# Designing a minibinder for muscle fatty acid-binding protein

The starting design is a helical minibinder of 73 residues. Its first and third helices lie against a helical patch and neighboring loops of the target, muscle fatty acid-binding protein from Elateroidea.

Target sequence: MALDAFLGKKYKLESSENFDEYLKAIGVNIMLRKVANTASPVVELTKSGDQYTISSVTTFRTIVVSFKDGVEFETDTVDGRKVKSTITVDGTTLHEVQKDASGKEHTIDRLFSENEIKMVLKYDDIVCIRIYKSQ

Starting design: MSEEFKEAIKLFEEFKEDFEEAKENGDVEELLDDDDEKDEILDTLENMMDFAKQNGDEELAEEIKKFYKKLKR

Computed backbone of the complex, before any changes:
Amino acid sequence: MALDAFLGKKYKLESSENFDEYLKAIGVNIMLRKVANTASPVVELTKSGDQYTISSVTTFRTIVVSFKDGVEFETDTVDGRKVKSTITVDGTTLHEVQKDASGKEHTIDRLFSENEIKMVLKYDDIVCIRIYKSQ
Amino acid sequence: MSEEFKEAIKLFEEFKEDFEEAKENGDVEELLDDDDEKDEILDTLENMMDFAKQNGDEELAEEIKKFYKKLKR
């Protein structure tokens, strides 16, 4: 699998565009938006059997998400609210769709390469781009 | 001083500013009405408090603790 080439690699946030606007639009509280905007997460993808794990480690928080390709699961948004998520593997890209309790959707695409992850978050007309560089 | 401790100081000052602005605007209840969000804020403050103690700044750790208790009420 093409994505397996990047398992265990650590990528640190280098740039972020429109993240506060994205977080505000999906309803994240201003104090938690400040936590998220201040953070420079280190992201790692691992796999055990057919289960993937994405970890995002910051100074004050560690977020861990485990999933199987195409299988819906319940997880938390960055602000602790419950959502339903489905992550699919497509080559070197992870496509994530999250649905809140109201049925509103937002998407998170993670494009992996040797030197970077390009993260594209979309909600309504807002496109947020975050670039993580390999450590 | 560690980079994590510098981040803790900066973020704590921003939390205080946000809370004071909400008080001036009558919005404190709106700011803290969701239990899951409030718990995440409180957890963040606990981690900040720990970093202050680890860096030997007991005065800052106590200041953060007072703010934590204020929000938890």
């Amino acid at each position: 699998m093409a994505l397996d080439a990047f398992l265990g690699k650590k990528y640190k946030l280098e740039s972020s565009e429109n993240f506060d606007e994205y977080l505000k639009a999906i309803g994240v509280n201003i104090m938690l938006r400040k936590v998220a905007n201040t953070a420079s997460p280190v992201v790692e993808l691992t796999k055990s059997g057919d289960q993937y794990t994405i970890s995002s480690v910051t100074t004050f928080r560690t977020i861990v998400v485990s999933f199987k390709d195409g299988v819906e699961f319940e997880t938390d948004t960055v602000d602790g609210r419950k959502v339903k998520s489905t992550i699919t593997v497509d080559g070197t890209t992870l496509h994530e769709v999250q649905k809140d309790a109201s049925g509103k959707e937002h998407t998170i695409d993670r494009l992996f390469s040797e030197n970077e992850i390009k993260m594209v978050l979309k909600y309504d007309d807002i496109v947020c781009i975050r670039i993580y560089k390999s450590q | 001083m560690s980079e994590e401790f510098k981040e803790a100081i900066k973020l704590f000052e921003e939390f205080k500013e946000d809370f004071e602005e909400a008080k001036e605007n009558g919005d404190v209840e709106e700011l803290l009405d969701d239990d899951d969000e409030k718990d995440e804020i409180l957890d963040t403050l606990e981690n900040m408090m720990d970093f202050a103690k680890q860096n030997g700044d007991e005065e800052l750790a106590e200041e953060i603790k007072k703010f934590y208790k204020k929000l938890k009420r």

All structures and binding outcomes here are computed, and none has been measured.

The binder surrounds the target's nonpolar M31, L32, V35 and F60, with charged residues along the edges. Each new design is compared with the working design, the best so far. Target residues are always labelled as such, and all others belong to the binder.

## Around target M31 and the D79 loop

L31, in helix 2, touches target M31 and makes a backbone hydrogen bond to target N29, while F51, in helix 3, rests on target T59 and F60. What does L31->I/F51->E do?

Prediction: binding is greatly impaired. No reliable pose emerges, so the new contacts are unknown. Either the altered branching or a charge beside target F60 could be responsible.

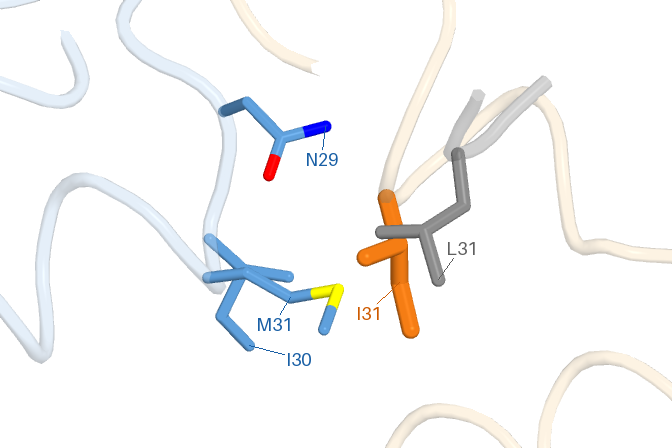
L31->I, overlaid on the earlier pose near target N29, I30 and M31, with the old side chain gray, the new one orange and the target blue. In every panel, a dashed line is a polar contact in that particular model; some don't hold up in repeat predictions, and the text doesn't count them.

D18 lies against target I30 and M31 and forms a salt bridge with target K34. E37 touches target L32 and D79 and pairs with target R81. How does D18->N/E37->N fare?

Prediction: binding is impaired. N18 hardly reaches the target, and N37 bonds to the backbone of target D79. Both salt bridges go, apparently without enough packing to compensate.

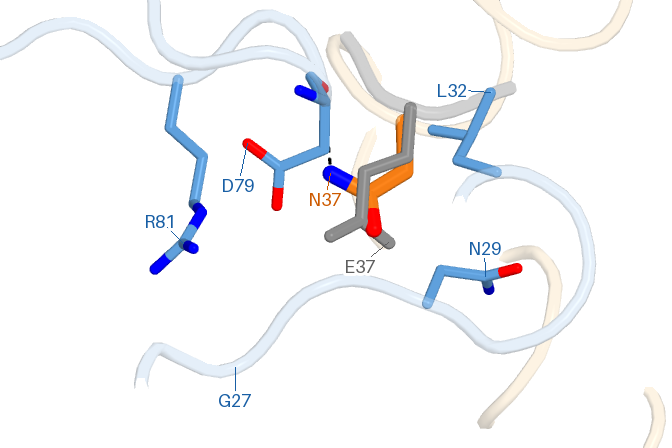
E37->N near target L32, D79 and R81.

E14 rests on target K34, and E37 sits close to the like charge of target D79. What about E14->Q/E37->R?

Prediction: the pair impairs binding. Q14 still touches target K34. R37 pairs with target D79 and bonds to the backbone of target G27, but approaches target R81, perhaps trading one repulsion for another.

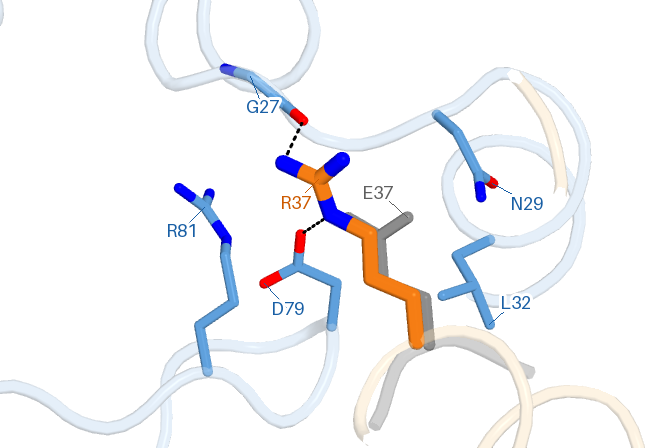
E37->R with target G27, D79 and R81.

## The face toward target L32, V35 and F60

A8, in helix 1, touches target F60, and T44, in helix 3, touches target V35. What follows from A8->V/T44->V?

Prediction: binding improves, and this becomes the working design. V8 only grazes the target, while V44 reaches target V35, F60 and R61. Replacing threonine's hydroxyl with a methyl plausibly suits this greasy surface, though neither mutation is tested alone.

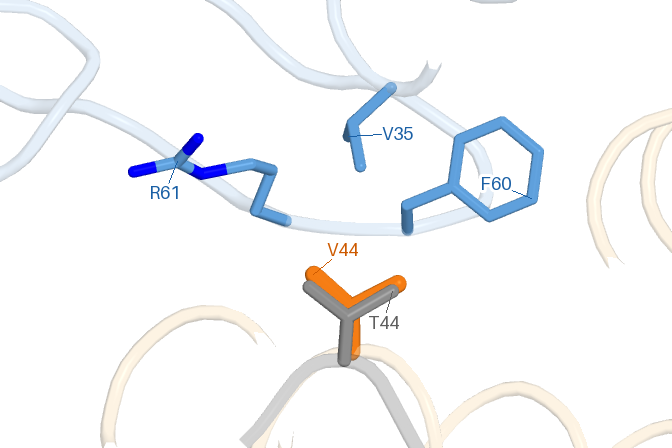
T44->V with target V35, F60 and R61.

D36 now skims target G80, and I41 nestles against target M31 and L32. How does D36->T/I41->E compare?

Prediction: binding is sharply impaired. T36 touches target G80, and E41 hydrogen-bonds to target N29 as L31 loses its bond there. E41 still lies against target M31 and L32, where shielding a charge from water is probably costly.

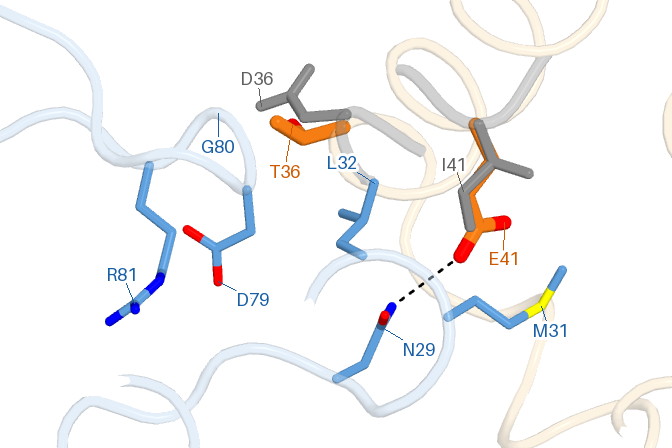
D36->T/I41->E near target N29, M31, L32 and G80.

## Helix 1 beside target T38 and T59

E7 hydrogen-bonds to target T59 and touches target T38 and F60. F15 covers target M31 and V35. What happens with E7->H/F15->V?

Prediction: a large impairment of binding. H7 merely brushes target T38, and V15 keeps only target M31. Lost polar contact and thinner nonpolar cover may both contribute.

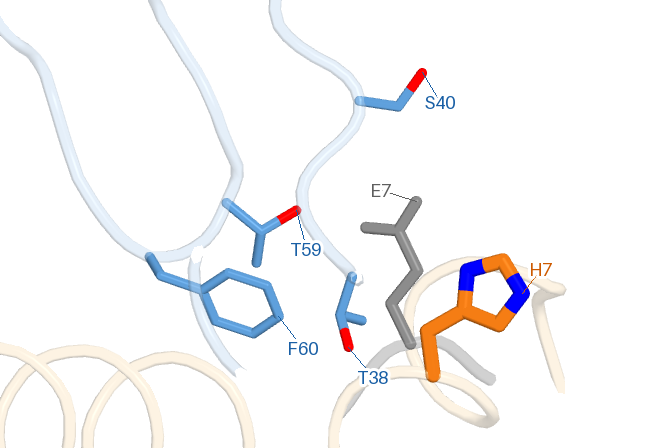
E7->H near target T38, T59 and F60.

L11 sits among target K34, V35 and F60, one helical turn from E7 and its bond to target T59. What does E7->G/L11->F bring?

Prediction: binding is strongly impaired. F11 keeps those neighbors and adds target T38, but G7 has no lasting contact, and L31 loses its hydrogen bond. Glycine may loosen the helix, and the ring may crowd the interface.

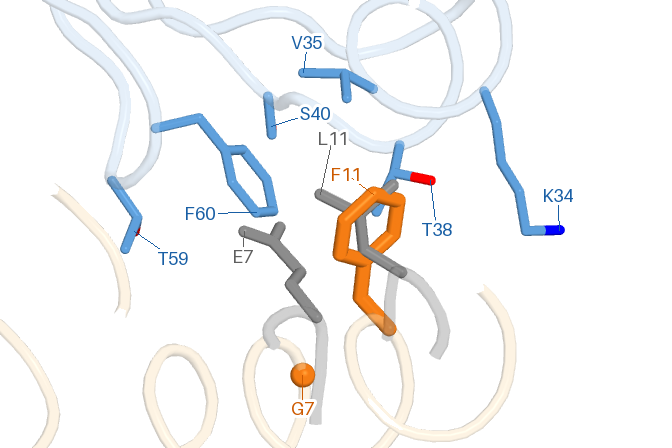
E7->G/L11->F with target K34, V35, T38, T59 and F60.

E7 holds target T59, while E37 now touches target N29 and L32, near target D79. What is the effect of E7->Q/E37->D?

Prediction: binding is essentially unchanged, so the working design stays. Q7 hydrogen-bonds to target S40 and the backbone of target T38, perhaps replacing the old bond. D37 keeps the same neighbors and charge.

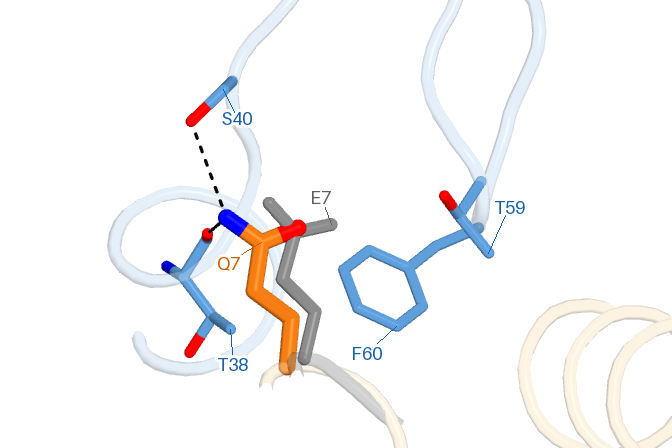
E7->Q with target T38, S40, T59 and F60.

## The rim of the interface

E4, near the start of helix 1, touches target T59. E40, in helix 3, touches target L32 and forms a salt bridge with target R61. How does E4->P/E40->L turn out?

Prediction: the mutations improve binding and are carried forward. P4 keeps the old contact, L40 lies against target L32 and D79, and binder L32 now meets target M31. Nonpolar packing may outweigh the salt bridge, and proline is often tolerated in a helix's first turn.

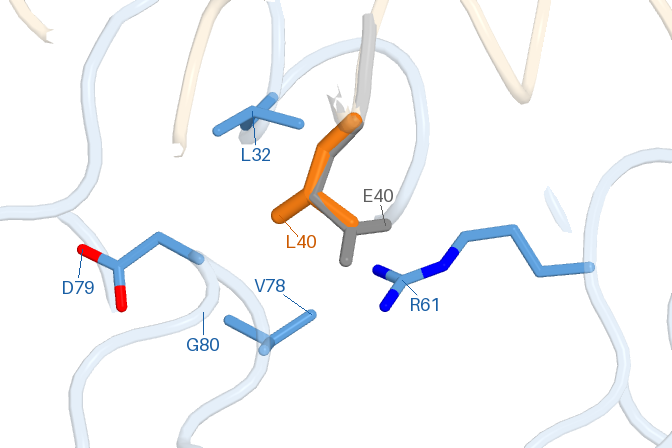
E40->L near target L32, R61 and D79.

D18 touches target M31 and pairs with target K34, while F51 now touches only target T59. What comes of D18->I/F51->V?

Prediction: improved binding, giving a new working design. I18 fits against target I30, M31 and K34, and F67 regains target M31. V51 has little contact. Unlike the earlier asparagine, isoleucine offers a nonpolar surface that may repay the lost salt bridge, though V51 could also contribute.

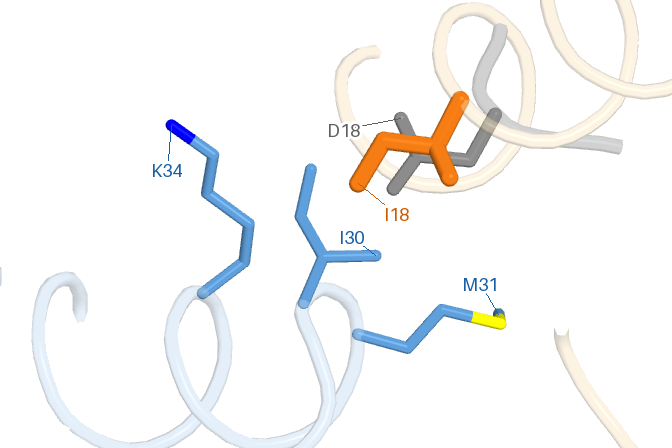
D18->I with target I30, M31 and K34.

K10 just reaches target T38, and L71, in helix 4, grazes target M31. Does K10->Q/L71->R matter?

Prediction: binding stays about level, and neither is kept. Q10 settles on target T38 and R71 makes no stable contact. L31 loses its hydrogen bond and F67 its contact, so small gains and losses may cancel.

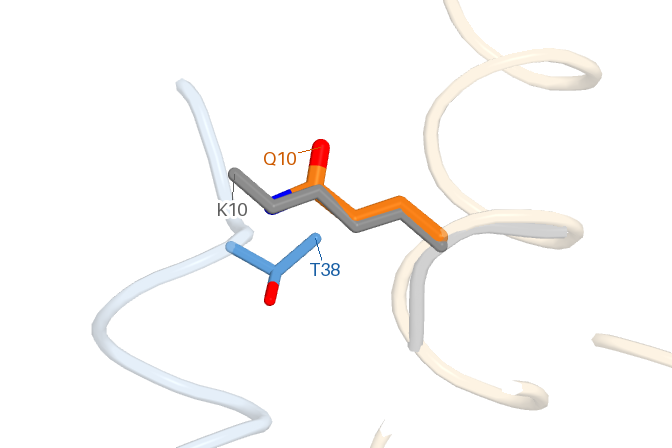
K10->Q beside target T38.

P4 rests on target T59, and L31 engages target N29 and M31. What does P4->W/L31->H do?

Prediction: binding is impaired. W4 still touches target T59, but H31 has no persistent contact. Both designs that replace L31 fare worse, suggesting that leucine fits here, although each carries another mutation.

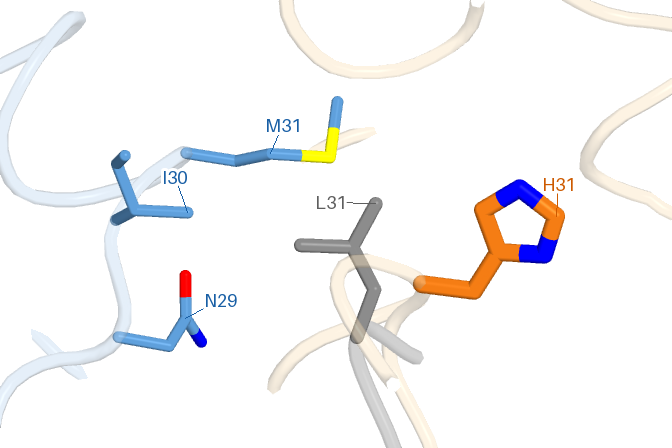
L31->H near target N29, I30 and M31.

## Helix 1 from target K34 to T59

L11 now touches target K34, V35, T38 and F60, while E14 barely reaches target K34. How does L11->Y/E14->K fare?

Prediction: this impairs binding. Y11 adds a bond to the backbone of target M31, but F15 loses target V35 and F67 loses target M31. The ring may displace its neighbors, and K14 brings a like charge against target K34.

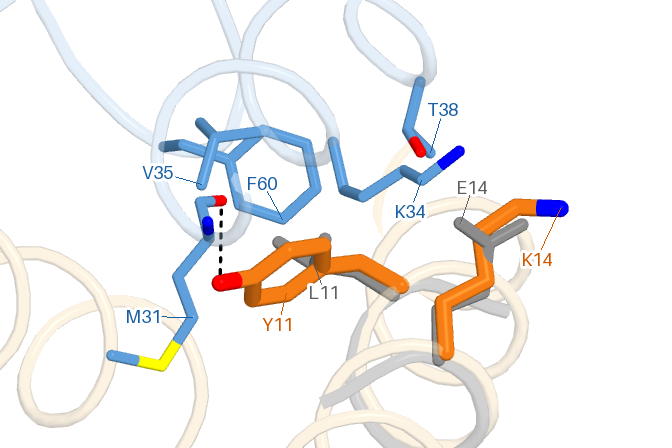
L11->Y/E14->K with target M31, K34, V35, T38 and F60.

E14 and L71 only skim target K34 and M31, respectively. What about E14->M/L71->I?

Prediction: no appreciable change in binding, and the working design stands. M14 leans on target K34, while I71 has no regular contact. Both positions seem peripheral.

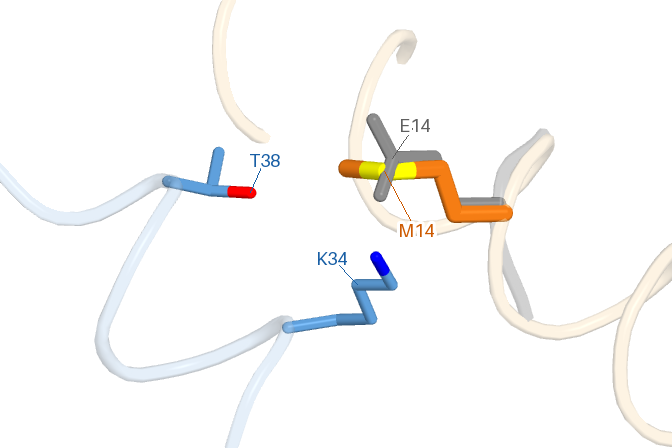
E14->M near target K34 and T38.

E7 bonds to target T59 and touches target F60, whereas D50 has no consistent target contact. What follows from E7->Q/D50->R?

Prediction: binding is much the same, so neither is adopted. Q7 bonds to target T59, S40 and the backbone of target T38, and R50 stays unengaged. The extra bonds may only replace ones made with water.

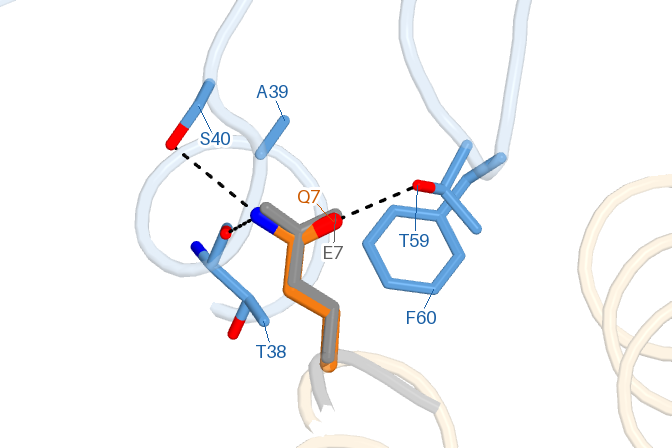
E7->Q with target T38, S40, T59 and F60.

With E7 bonded to target T59, and E37 on target L32 near target D79, what does E7->P/E37->D do?

Prediction: binding is impaired. P7 keeps only target F60, P4 loses target T59, and D37 adds target N29. Since D37 was tolerated alongside Q7, proline is the likelier cause, removing a hydrogen bond and perhaps distorting the helix.

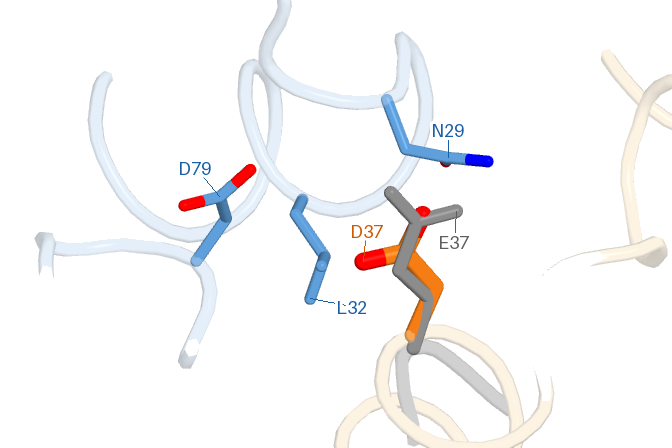
E37->D near target N29, L32 and D79.

## What the target wants

The best design overall carries E4->P/A8->V/D18->I/E40->L/T44->V/F51->V. It has a confidently modelled interface and is predicted to bind far better than the start.

Final design: MSEPFKEVIKLFEEFKEIFEEAKENGDVEELLDDDDEKDLILDVLENMMDVAKQNGDEELAEEIKKFYKKLKR

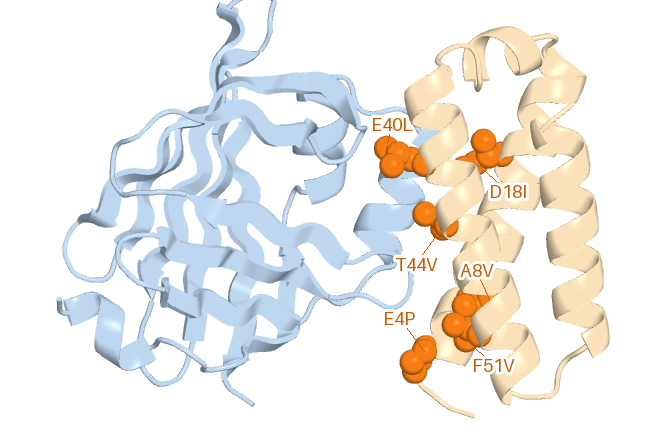
The final complex, with the target pale blue, the binder pale orange and the mutated side chains as orange spheres.

The predictions favor continuous nonpolar cover over the target's I30, M31, L32, V35 and F60. Binder L11, F15, L31, I41 and M48 supply the core, and I18, L40 and V44 extend it, in two places at the expense of a salt bridge. Position 7 suits glutamate or glutamine, which can hydrogen-bond around target T59, while N47 bonds to the backbone of target F60. Position 37 does best acidic in the designs tried, and positions 10, 50 and 71 appear permissive.

Because mutations come in pairs, individual effects remain inferences. With that caution, the predictions argue against a charge at 41, an aromatic ring at 11, a smaller side chain at 15, replacing L31, and glycine, proline or histidine at 7. An added hydrogen bond is no guarantee of better predicted binding, especially when nonpolar packing is disturbed.